The target is an Ig-like domain-containing protein from Clupeocephala, possibly just one domain of it.

Target sequence: MLILFPSNTYLLLININCASCSCLHGTEELICTANLLVIPSKKPHFTQKLEDMDVCVGETSRFAVVVDGKPDPVILWYKDNILLAESSHFTFVYDDRECSLVILNAQSEDEGVYTCTAKNLAGSVSCKAELTVHTGE

Starting nanobody, numbered sequentially along the chain: QVQLQESGGGLVQAGGSLRLSCKASGITFSSFDTTWYRQAPGKERELVALIDKNGNTFTVDSVKGRFTISRDNVQNTVYLEMNNLKPEDTAVYYCNADNIDYDLDYWGQGTQVTVSS

Co-folded model of the target and the binder:
Amino acid sequence: MLILFPSNTYLLLININCASCSCLHGTEELICTANLLVIPSKKPHFTQKLEDMDVCVGETSRFAVVVDGKPDPVILWYKDNILLAESSHFTFVYDDRECSLVILNAQSEDEGVYTCTAKNLAGSVSCKAELTVHTGE
Amino acid sequence: QVQLQESGGGLVQAGGSLRLSCKASGITFSSFDTTWYRQAPGKERELVALIDKNGNTFTVDSVKGRFTISRDNVQNTVYLEMNNLKPEDTAVYYCNADNIDYDLDYWGQGTQVTVSS
Repeated sequence: MLILFPSNTYLLLININCASCSCLHGTEELICTANLLVIPSKKPHFTQKLEDMDVCVGETSRFAVVVDGKPDPVILWYKDNILLAESSHFTFVYDDRECSLVILNAQSEDEGVYTCTAKNLAGSVSCKAELTVHTGE
Repeated sequence: QVQLQESGGGLVQAGGSLRLSCKASGITFSSFDTTWYRQAPGKERELVALIDKNGNTFTVDSVKGRFTISRDNVQNTVYLEMNNLKPEDTAVYYCNADNIDYDLDYWGQGTQVTVSS
């Protein structure tokens, strides 16, 4: 059984063993034993947020964040509220605590609002930035 | 009072399939991001799949192509379809609903999935 606190810590009951028994009063009682495990956790926090970017058509753009969190957060990348997947056009790079979205061969349709969301069992946090794509005229 | 109720867990042979359900009361899933987590004995709880309020879905690499998350807004239920199950998928599966804008975070009680070899 998992008990979550709004703080940086949650408690896990493990090895729960329960048995019923008849007591002297003629009623069944459930007797349970459990171990308490204190697991530290930390809601994700951006130490470096996304910043607005300009890129020329055909060039590579890179959005980067630095994020702390325990457990290590899952990073979700969005464009205009549409979740992005890795492809020949979008690459996700994770190095130490730095998380990057690489946009290869940027085109005018890549212009828009990009969101990075970091999520772990302790919570979620987001930041946004705009990509402007220049046609070179 | 907000409640998330998981169901559909059980014992299955390797290569088999299960469909988990998470039914909500007190909230509407279409206003929340809903995530399935799992926790194997002695391991940390890990994210498995997510469906956001807009219907976009995400699955982790270890289950990509085998697990599918979906939402039924009429029944106010989120599903996890698990195919080609492996013994390493054995865990308690937890439903989580969160809304980052209002700092809301709700959890279900979990449902056991056991995959025998």

The structures here are computed rather than measured, as is every judgment of whether a change strengthens, weakens or preserves binding.

Q: What happens when the starting binder takes L50E and N56W, both in CDR2?

A: The result is a large predicted loss. Binder Leu50 originally rests against target Leu76 and Lys119, while Asn56 hydrogen-bonds to the backbone of target Asn81 and touches Ile82 and Leu83. The model cannot place the new design reliably. A charge beside target Leu76 or a bulky ring at 56 could be responsible.

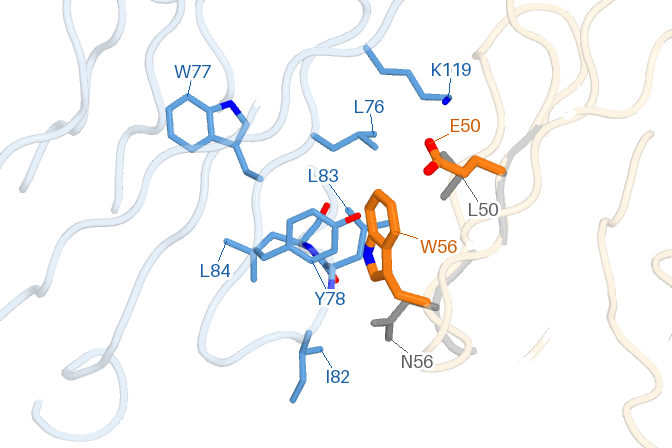
N56W and L50E overlaid near target Leu76, Ile82, Leu83 and Lys119, with old side chains gray, new ones orange and target residues blue. Here and below, any dashes link polar atoms that lie close in one sampled model; the description keeps to bonds found in a majority of the models.

Q: How does the binder fare with D52N in CDR2 and I100Q in CDR3?

A: It is far less likely to bind, by the model. Binder Asp52 only grazes target Tyr78, but Ile100 lies along target Ser124, Val125 and Ser126. Polar glutamine may suit that strand poorly, though without a dependable pose neither replacement can be singled out.

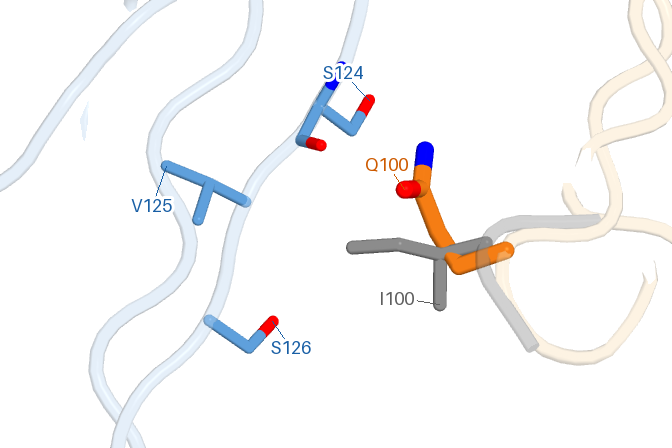
I100Q overlaid beside target Ser124, Val125 and Ser126.

Q: What about N56Q together with D98H in CDR3?

A: The pair is computed to be strongly unfavorable, with no settled pose. Glutamine keeps the amide at 56, whereas histidine removes the negative charge with which binder Asp98 forms a salt bridge to target Lys119. That makes D98H the likelier suspect.

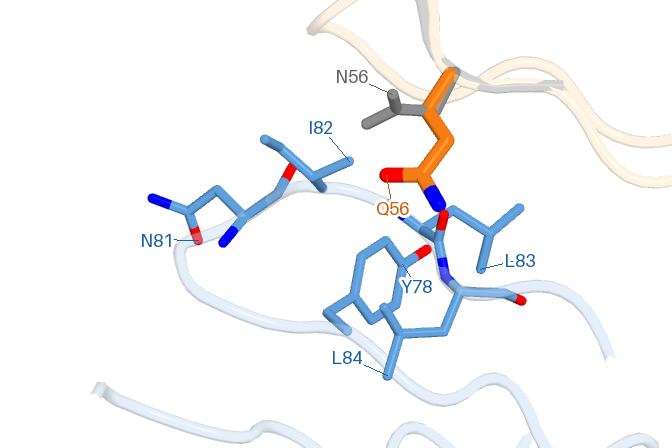
N56Q overlaid beside target Asn81, Ile82 and Leu83.

Q: Suppose two phenylalanines each acquire a hydroxyl, through F32Y in CDR1 and F58Y in CDR2?

A: This brings a predicted gain and becomes the working design. Binder residue 32 has no lasting target contact in either form, and Tyr58 covers target Val74 and Leu76 as Phe58 did. Binder Tyr37, in the framework, gains a hydrogen bond to the backbone of target Asn120. A small shift in fit may explain it, but the credit cannot be divided.

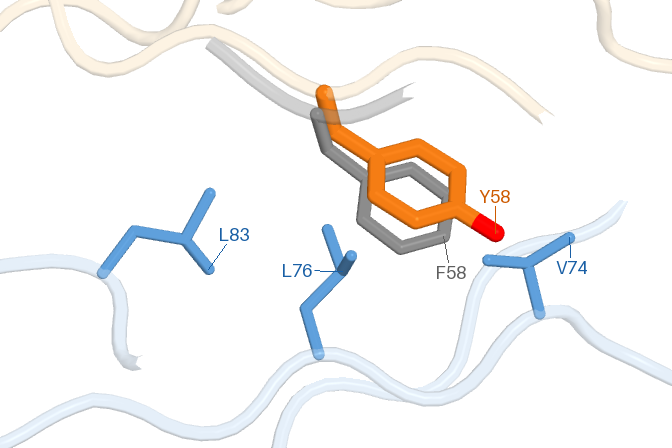
F58Y beside target Val74, Leu76 and Leu83.

Q: What do Y58G and I100F do to the working design?

A: Predicted affinity is much lower, and the binder's placement becomes uncertain. Glycine removes the ring covering target Val74 and Leu76, while phenylalanine adds bulk along target Ser124 to Ser126. Either lost packing or crowding could account for it.

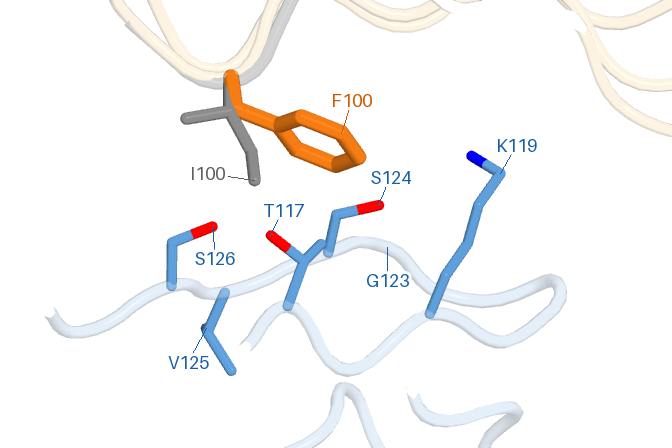
I100F overlaid near target Thr117 and Ser124 to Ser126.

Q: And T35S in CDR1, combined with Y58V?

A: These replacements are predicted to be very harmful. Beforehand, binder Thr35 touches target Lys119 and Tyr58 spans target Val74 and Leu76; afterward, no trustworthy pose emerges. Both side chains shrink, and valine, though hydrophobic, may not cover what a ring does.

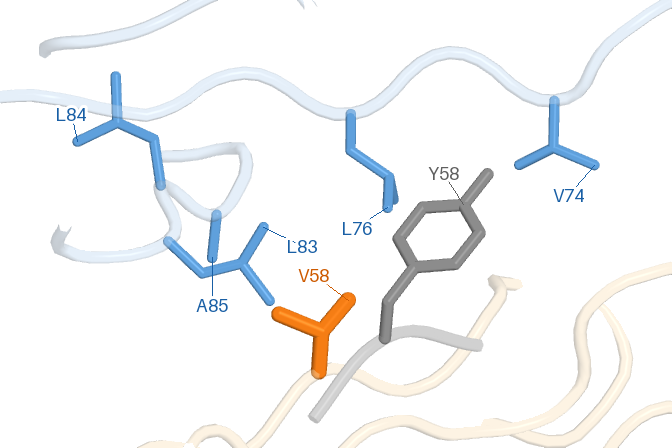
Y58V near target Val74, Leu76 and Leu83.

Q: What does D98T do alone?

A: It causes a large predicted loss. Binder Asp98 makes a salt bridge with target Lys119 and a hydrogen bond with Ser124, whereas threonine merely brushes the lysine. Binder Asn56 also loses contact with target Ile82. The carboxylate appears to be an anchor, which fits the earlier result with histidine here.

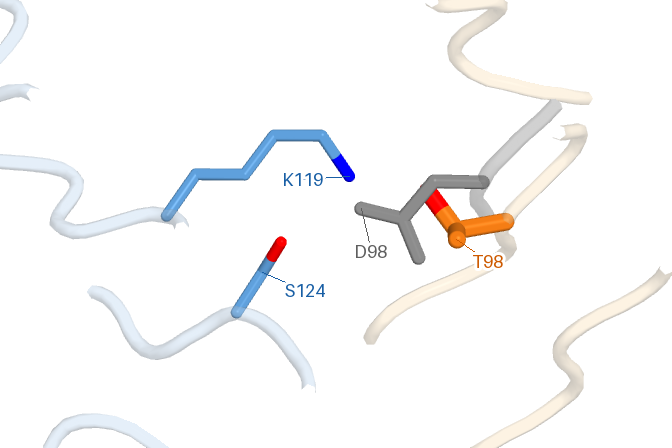
D98T beside target Lys119 and Ser124.

Q: How do D33Y in CDR1 and N56Q behave together?

A: The model rates binding as far less likely, and the binder adopts a different pose. Binder Asp33 had no regular contact, but Tyr33 meets target Val38 and Pro40. Gln56 leaves target Asn81 to Leu83 behind, hydrogen-bonding to Asn35 and the backbone of Leu36 and touching Leu37. New contacts alone evidently do not mean a better design.

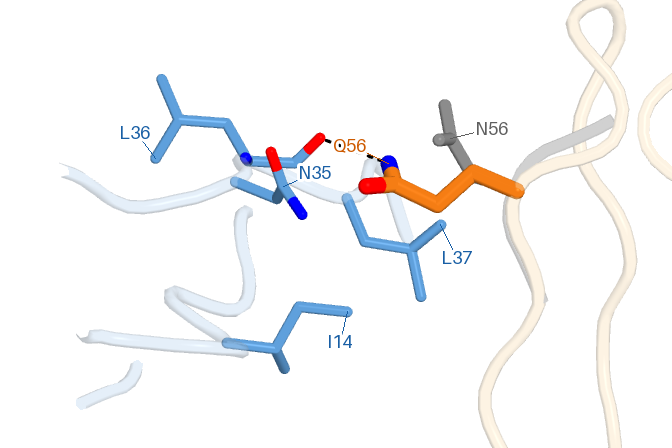
N56Q in an overlay with target Asn35, Leu36 and Leu37.

Q: What follows from L50Y, T57G and I100Y?

A: Predicted affinity falls steeply, with no reliable pose. Large rings replace binder Leu50, against target Leu76 and Lys119, and Ile100, against target Ser124 to Ser126. Glycine may also loosen CDR2 where Thr57 skims target Leu83. Crowding is plausible, but the three effects are entangled.

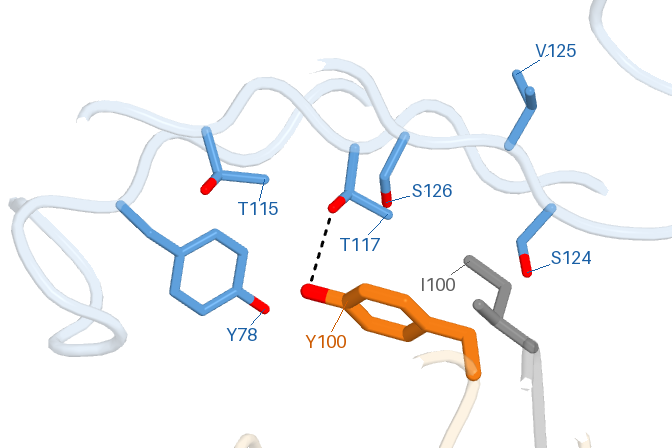
I100Y near target Thr117 and Ser124 to Ser126.

Q: What is the effect of N54W in CDR2?

A: It is predicted to be helpful and joins the working design. Binder Asn54 hardly reaches target Asn81, whereas tryptophan packs against it. Nearby, binder Asp52 gains a hydrogen bond to target Tyr78. The broad ring probably uses spare room at the edge of the interface and steadies the loop.

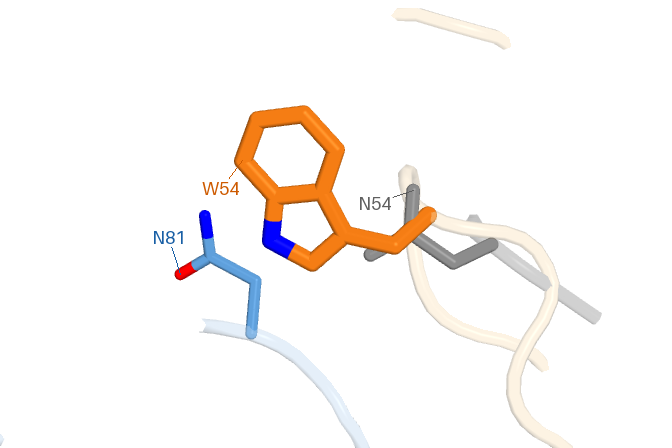
N54W beside target Asn81.

Q: Now take L50V and N56Q, with Y102E in CDR3. What happens?

A: Predicted affinity is higher, and all three carry forward. Binder Val50 keeps target Lys119 but gives up Leu76. Gln56 preserves the asparagine's hydrogen bonds to the backbone of target Asn81 and Leu83, along with its packing on Ile82 and Leu83. Residue 102 stays clear of the target.

Meanwhile, binder Asp33 gains a salt bridge to target Lys119, and binder Leu47 loses touch with that lysine. The smaller valine may allow this rearrangement, though no replacement is isolated. Gln56 is tolerated here, so its partners may explain the earlier losses.

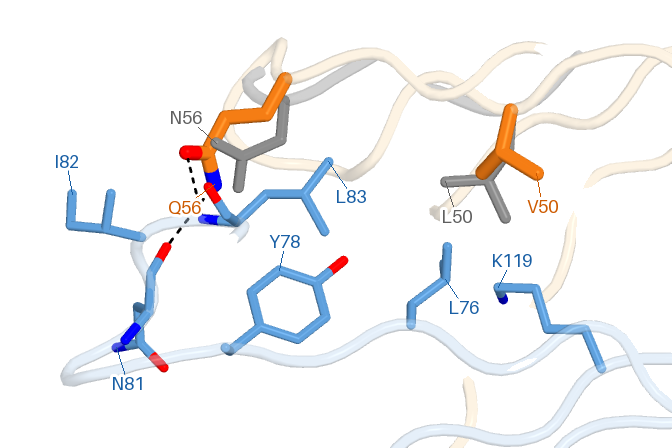
N56Q and L50V near target Leu76, Asn81, Ile82, Leu83 and Lys119.

Q: What does N99I in CDR3 do?

A: It is predicted to be harmless, with no clear benefit, so the working design stays as it is. Binder Asn99 has no stable contact, and isoleucine just grazes target Ser124. Binder Ile100 now reaches target Thr117, while Asp101 forms a backbone-to-backbone hydrogen bond with target Ser124 and touches Val125. These additions do not translate into a predicted gain.

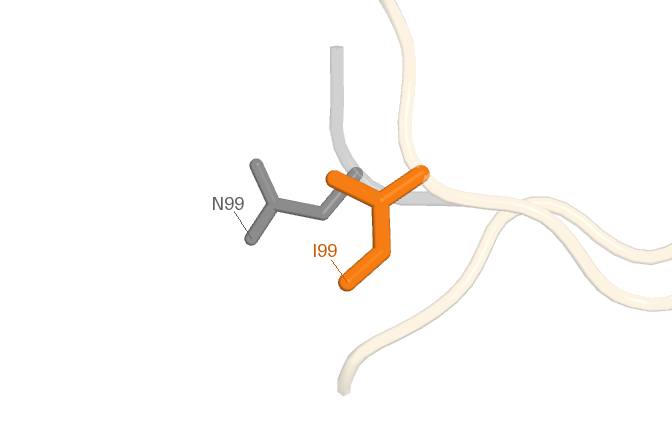
N99I, with no target residue close enough to draw.

Q: And D33L by itself?

A: Predicted affinity is about the same, and the replacement is not kept. Leucine still leans on target Lys119 but cannot form the salt bridge. Binder Tyr37, Asn96 and Asp98 add contacts with that lysine, while Val50 loses it and Tyr37 loses its packing on target Asn120. The neighbors seem to compensate, making the charge at 33 dispensable.

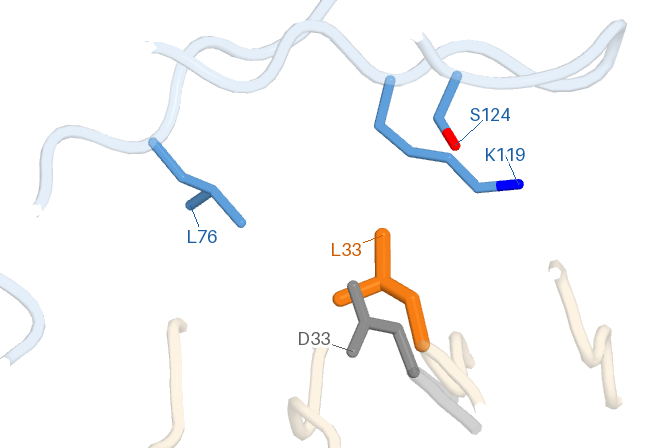
D33L near target Leu76, Lys119 and Ser124.

Q: What if CDR2 takes D52F, Q56F and Y58I?

A: The combination is computed to be highly unfavorable, and the model finds no convincing pose. Phenylalanines cannot supply the side-chain hydrogen bonds from binder Asp52 to target Tyr78, or from Gln56 to the target backbone at Asn81 and Leu83. Isoleucine also removes the ring over target Val74 and Leu76. Any of these could contribute.

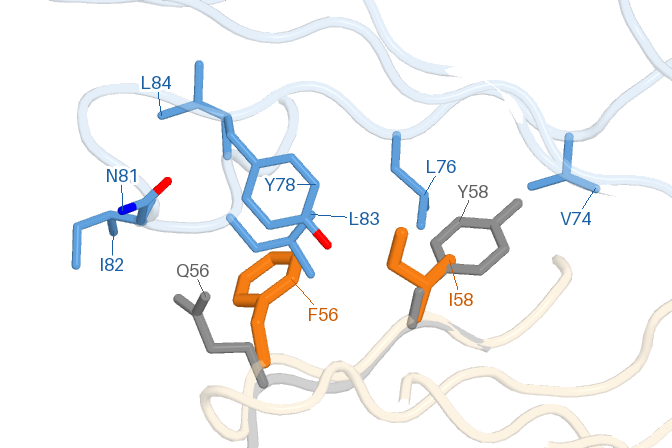
Q56F and Y58I overlaid near target Val74, Leu76, Asn81 and Leu83.

Q: Where do T35S and T57I lead?

A: They lead to a large predicted loss. Binder residue 35 gives up its faint contact with target Lys119, and residue 57 skims target Leu83 as before. Binder Tyr37 loses its hydrogen bond to the backbone of target Asn120. The threonines may support the binder's shape, but these modest contact changes do not fully explain the drop.

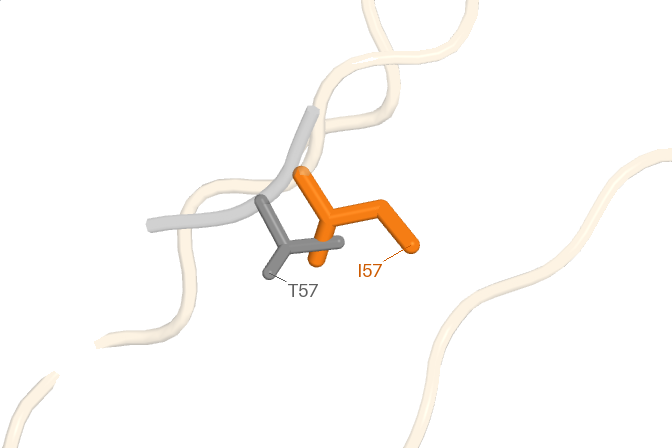
T57I, with no target residue close enough to draw.

Q: What happens when N99I is paired with I100V?

A: The binder is more likely to bind, by the model, and both replacements are kept. Binder Ile99 again grazes target Ser124, and Val100 adds target Thr117 to the contacts with Ser124 and Val125. Binder Asp101 again pairs with the backbone of target Ser124 and touches Val125. Binder Leu47 regains target Lys119, while Asp33 stops packing against it.

Since N99I alone is neutral, valine appears to make the difference, at least alongside Ile99. The CDR3 contacts are much the same with N99I alone, so they do not explain why.

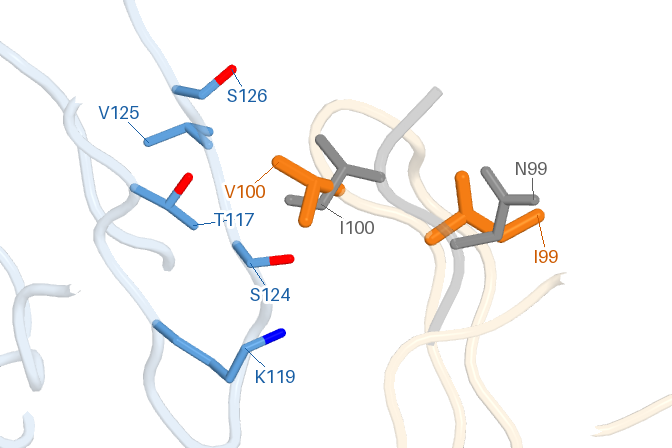
I100V and N99I near target Thr117, Ser124 and Val125.

This design is the best overall, with much higher predicted affinity than the start. It carries F32Y, L50V, N54W, N56Q, F58Y, N99I, I100V and Y102E.

Final sequence: QVQLQESGGGLVQAGGSLRLSCKASGITFSSYDTTWYRQAPGKERELVAVIDKWGQTYTVDSVKGRFTISRDNVQNTVYLEMNNLKPEDTAVYYCNADIVDEDLDYWGQGTQVTVSS

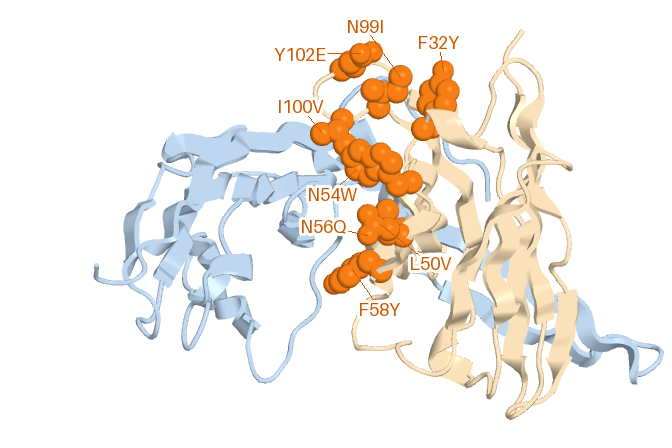
The whole final complex, with the target pale blue, the binder pale orange and side chains that differ from the start as orange spheres.

The predictions favor a binder that surrounds target Lys119, with aspartate at 98 as the best-supported anchor and compact valine at 50. In CDR2 they favor aspartate at 52 for target Tyr78, tryptophan at 54 against target Asn81, an amide at 56 for the target backbone, and an aromatic ring at 58 over target Val74 and Leu76. In CDR3, a small branched hydrophobic residue at 100 suits the target strand around Ser124, with which binder Asp101 pairs. Binder Asp103 meets target Lys43, and framework Tyr37, Arg45 and Trp107 gather around target Leu121, although none of these was varied.

The clearest thing to avoid is losing the charge at 98. Rings at 50, 56 or 100, a charge at 50, glutamine at 100, smaller residues at 58, and replacements of Thr35, Asp52 or Thr57 also accompany large predicted losses, though only in combinations, so those warnings are less certain.